The target is a DUF2799 domain-containing protein from Vibrio.

Target sequence: MKYLYLLVALFTVGCAQVQTPDSYAENDWSEFGKQRAIDGQLYDSQSRLNKLDEKGVLNDNLYIAYGKGYQEGKSEYCAQDARMLGASGKPYRGICDDVNVFFRADYDSGRESGSLR

Starting minibinder sequence: DYLDLLREFYEKHIKGSKDYPKAERELLAFVERLRRQGYIKSEAEYRQGLRNVEYIIRFLKKKGAEDDQ

Every structure and change in binding described here is computed rather than measured.

Q: The first mutant changes binder Y to V at position 39. Relative to the template (the best design so far, here the starting one), is it predicted to be a tighter or a looser binder?

A: Neither; its predicted affinity about matches the template's, so the mutation is not kept. Position 39 lies in a loop, where neither side chain makes steady contact with the target. Elsewhere, binder K62 comes to rest against target D98, without evident benefit.

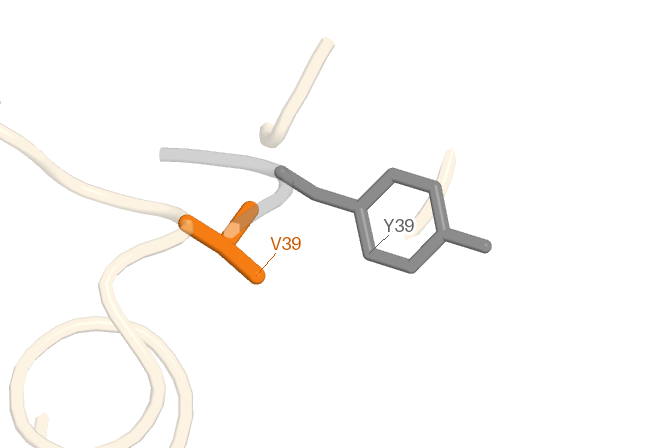
Y to V at position 39, with no target residue near enough to draw; close-ups show the old side chain in gray, the new one in orange and target residues in blue. The close-ups each come from a single predicted structure, whose polar contacts are dashed; only those that persist from model to model count as bonds in the text.

Q: Following R to G at position 51, how does the binder compare with the template?

A: It is predicted to bind worse. R51, in binder helix 3, has no steady target contact, yet the mutant cannot be placed on the target with confidence. The contacts do not explain the loss, and R51 stays.

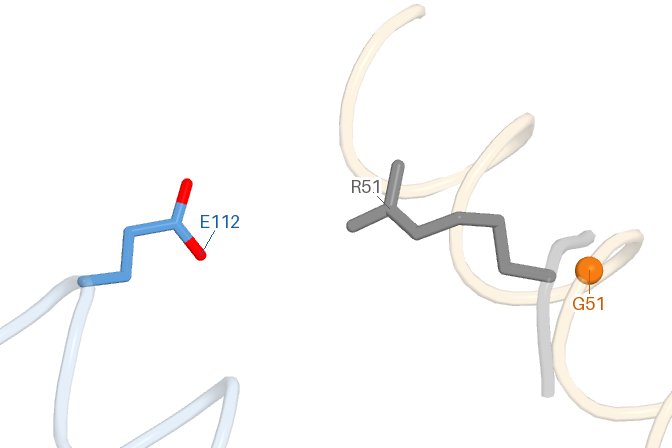
R to G at position 51, with target E112.

Q: Should the mutant with D to W at position 1 bind worse than the template?

A: Yes, worse binding is expected. D1, in the loop at the binder's N-terminus, forms a salt bridge with target R83, whereas the mutant has no reliable bound arrangement. A bulky aromatic ring may be hard to accommodate beside this charged spot. The template keeps D1.

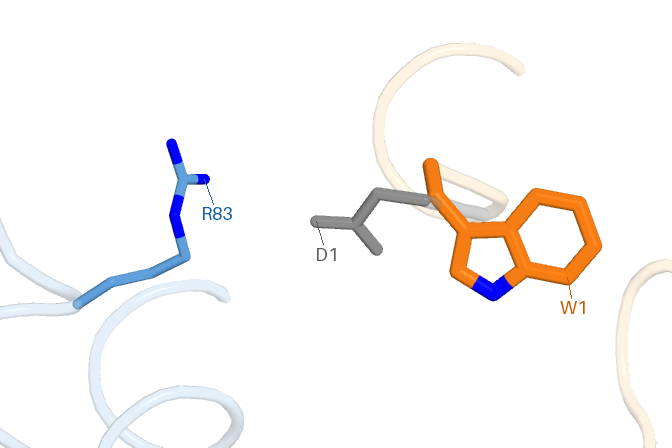
D to W at position 1, with target R83.

Q: Does the mutant with R to L at position 7 bind more tightly than the template?

A: No; predicted binding is far weaker. From binder helix 1, R7 lies against target F102 and forms a salt bridge with target D106. With leucine, no convincing complex emerges. Arginine probably suits this site because it offers both a hydrocarbon stretch for the ring and a positive tip for the carboxylate, while leucine offers only hydrocarbon. R7 is retained.

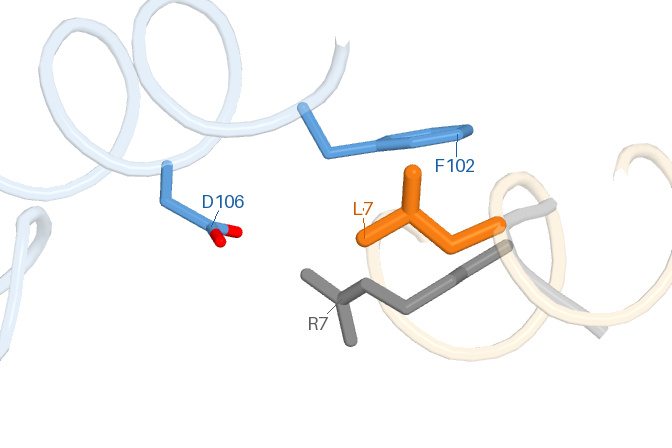
R to L at position 7, overlaid on the template's pose, with target F102 and D106.

Q: Is Q to H at position 48 a gain, a loss or neutral for binding?

A: Neutral, as modelled. Q48, in binder helix 3, only grazes target A105, D108 and S109. Histidine hydrogen-bonds to the backbone of A105 and sits against both A105 and D108. These closer contacts bring no clear advantage, and the template is unchanged.

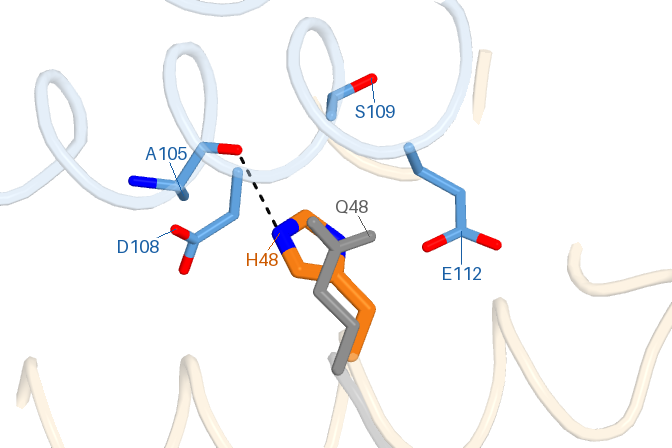
Q to H at position 48, with target A105, D108, S109 and E112.

Q: Relative to the template, does Y to R at position 10 make a tighter or a looser binder?

A: A far looser one, by prediction. Y10, in binder helix 1, rests on the hydrophobic pair V101 and F102 of the target, and the arginine mutant finds no well-defined way to sit there. A flexible, charged side chain is probably a poor substitute for an aromatic ring on this nonpolar patch. The mutation is dropped.

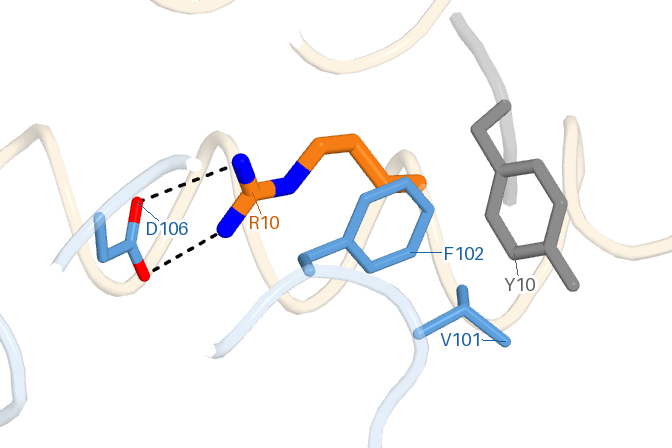
Y to R at position 10, with target V101, F102 and D106.

Q: After L to V at position 6, how does binding compare with the template's?

A: It is computed to be comparable. Both side chains reach target F102 from binder helix 1, so the smaller aliphatic residue seems sufficient. Elsewhere, binder D4 gains a salt bridge with target R83, binder R7 comes near the like charge of that same arginine, and binder Q48 hydrogen-bonds to the backbone of target A105. With no net benefit, L6 stays.

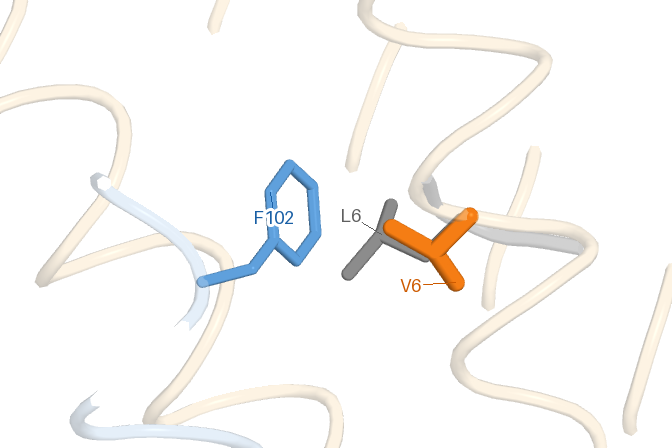
L to V at position 6, with target F102.

Q: Should Y to A at position 10 leave the binder worse off than the template?

A: Yes, it is expected to bind far worse. Alanine removes the ring that covers target V101 and F102, and the binder's placement becomes uncertain. Since a small neutral residue and a long charged one both do badly here, losing the tyrosine's packing is the likely common cause. Y10 remains.

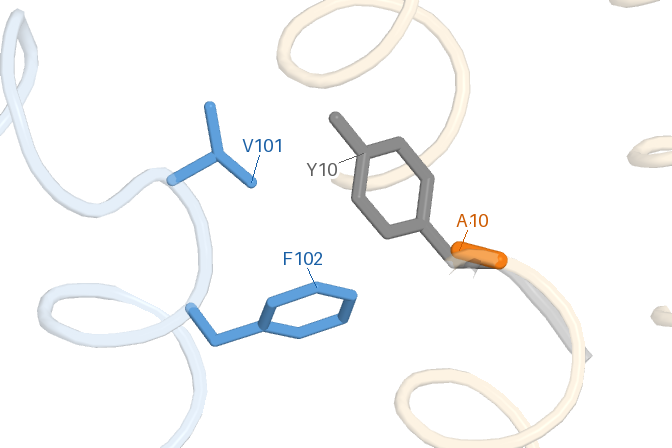
Y to A at position 10, with target V101 and F102.

Q: With D to S at position 1, does the binder hold the target more tightly than the template does?

A: No, predicted binding is essentially unchanged. Serine gives up the salt bridge to target R83 and makes no lasting contact in its place. That bridge therefore looks dispensable, which suggests that the trouble with tryptophan comes from its own size or character. The template still carries D1.

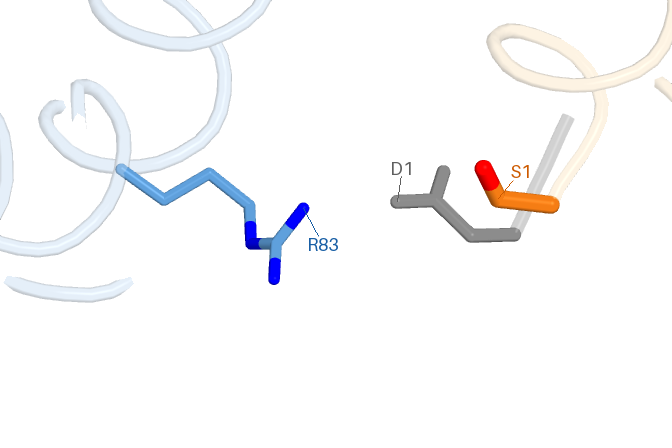
D to S at position 1, with target R83.

Q: Does R to Y at position 51 count as a gain, a loss or neutral for binding?

A: A predicted loss. As with glycine, the mutant has no dependable position on the target, although binder R51 makes no steady contact to lose. Since neither a tiny nor a large replacement serves, the arginine's charge may help indirectly, but the contacts cannot confirm this. R51 is kept.

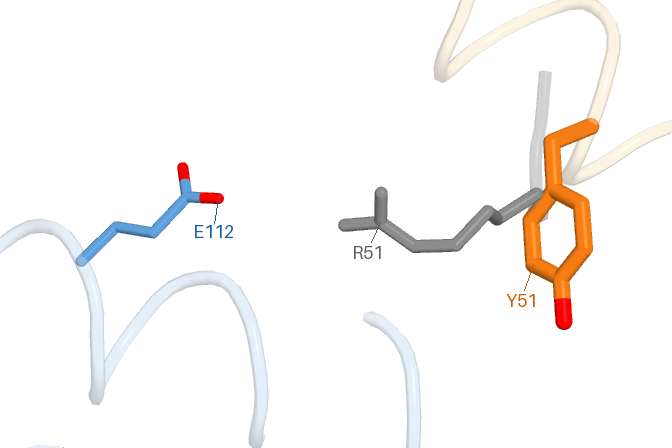
R to Y at position 51, with target E112.

Q: Is the mutant with Y to R at position 55 a tighter or a looser binder than the template?

A: Tighter, according to the prediction. Y55, in binder helix 3, leans on target R104. Arginine preserves that contact and adds a salt bridge with target D108, one helical turn along. It also brings positive charge close to R104, but the new pairing appears to outweigh any repulsion. This mutant becomes the template, so R55 is carried forward.

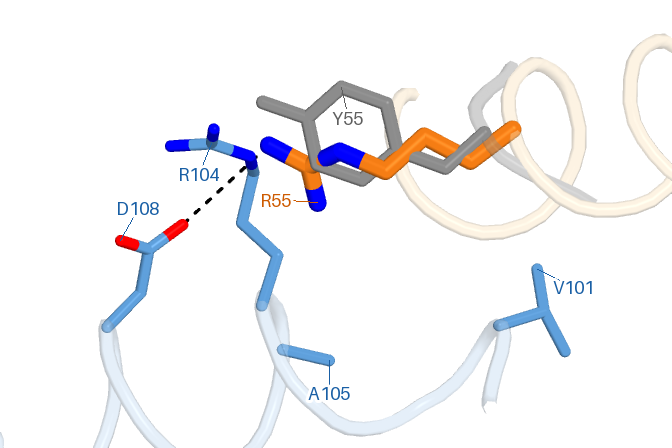
Y to R at position 55, with target V101, R104, A105 and D108.

Q: Following K to Y at position 62, how does the binder compare with the new template?

A: It is predicted to bind comparably. K62, in binder helix 3, just brushes D98 in a target loop, and tyrosine lies more fully against it. An aromatic ring may have little to gain from a small, charged partner. The mutation is not adopted.

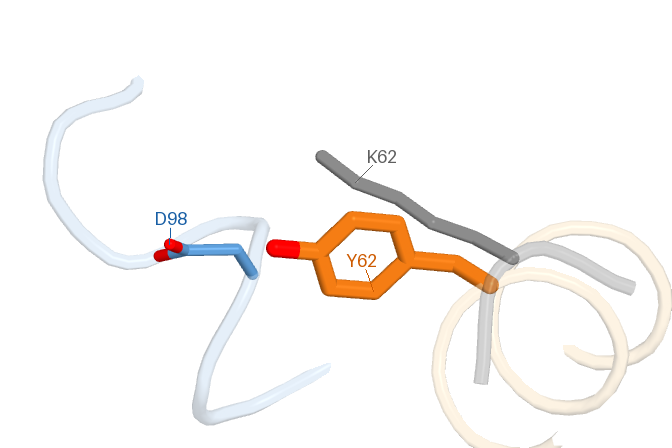
K to Y at position 62, with target D98.

Q: Should the mutant with L to Y at position 6 bind worse than the template?

A: Yes, its modelled binding is worse. Tyrosine meets target F102 as leucine does, so the contacts alone do not account for the difference. Given that valine is tolerated in the starting design, this site may prefer a compact aliphatic side chain to a larger ring with a polar hydroxyl. L6 stays.

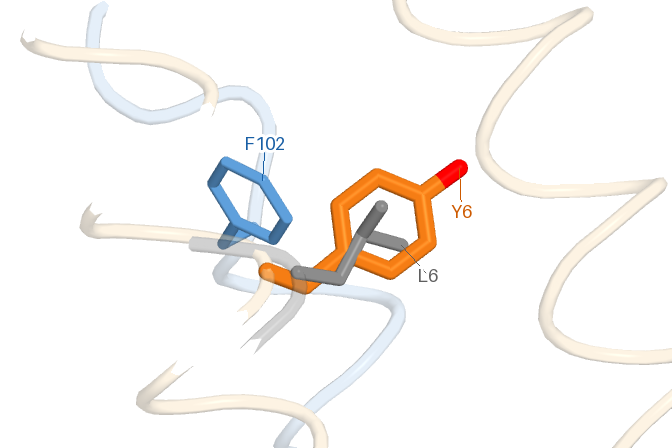
L to Y at position 6, with target F102.

Q: Does Y to F at position 20 give tighter binding than the template has?

A: No, computed binding is about the same. The mutation removes a hydroxyl from binder helix 2, at a position where neither residue steadily touches the target. The template is left as it is.

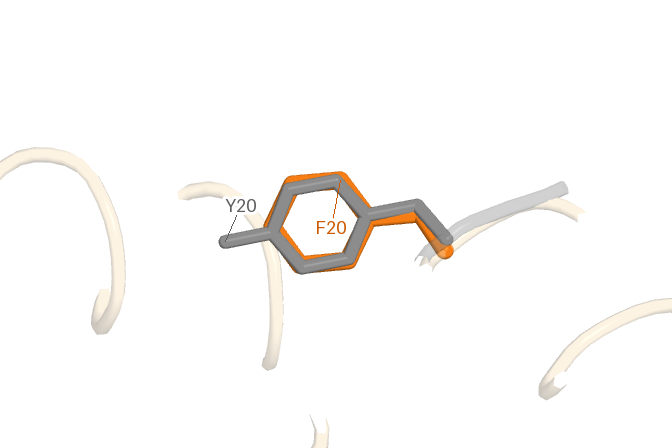
Y to F at position 20, with no target residue near enough to draw.

Q: Is N to Q at position 52 a gain, a loss or neutral for binding?

A: A large predicted gain. N52, in binder helix 3, makes only glancing contact with target A105. Glutamine hydrogen-bonds to the backbone of target V101 and nestles against target F102. Both residues end in an amide, so the extra methylene probably supplies the reach that these contacts need. This mutant, carrying Q52 and R55, becomes the template.

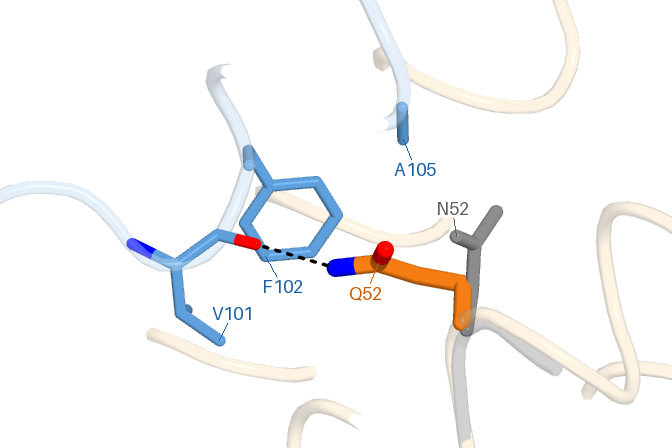
N to Q at position 52, with target V101, F102 and A105.

Q: Relative to this template, does E to R at position 24 make a tighter or a looser binder?

A: Neither; the expected affinity is about equal. Position 24 is in binder helix 2 and has no steady target contact before or after, which is probably why even a charge reversal matters little. The mutation is not kept.

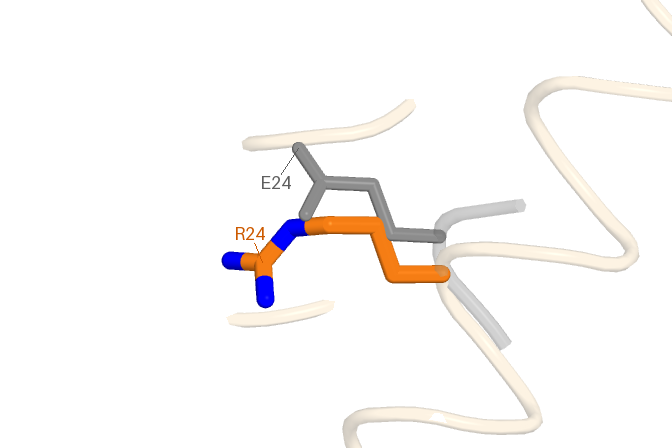
E to R at position 24, with no target residue near enough to draw.

The best design overall carries Y to R at position 55 and N to Q at position 52. It is predicted to bind far better than the starting design, and its interface is modelled with confidence.

Final sequence: DYLDLLREFYEKHIKGSKDYPKAERELLAFVERLRRQGYIKSEAEYRQGLRQVERIIRFLKKKGAEDDQ

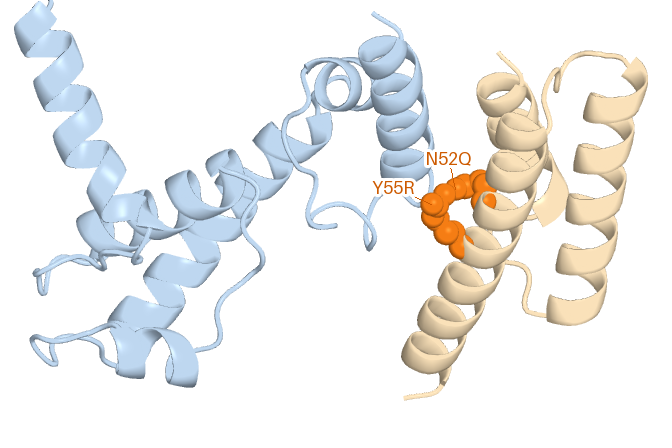
The whole final complex, with the target in pale blue, the binder in pale orange and the changed side chains, Q52 and R55, as orange spheres.

The predictions favor a binder that uses helices 1 and 3 to cover the target's hydrophobic V101 and F102. Binder Y10 and I56 touch both, L6 meets F102, and F59 meets V101. Position 10 does best with tyrosine, while position 6 accepts leucine or valine. Glutamine at position 52 joins this cluster and hydrogen-bonds to the target backbone.

Around that patch, the predictions favor arginines that combine packing with a salt bridge: binder R7 with target F102 and D106, and binder R55 with target R104 and D108. Further out, binder D1 and D4 pair with target R83, binder L3 touches target A105, and binder Q48 and K63 hydrogen-bond to target E112 and the backbone of target D98, respectively. Binder positions 3, 4, 56, 59 and 63 are never mutated, so their preferences are untested.

The predictions argue against arginine or alanine at binder position 10 and leucine at 7 most strongly, and also against tyrosine at 6, tryptophan at 1, and glycine or tyrosine at 51. They show little reward for the mutations away from the interface at 20, 24 and 39, or for the added contacts from histidine at 48 and tyrosine at 62.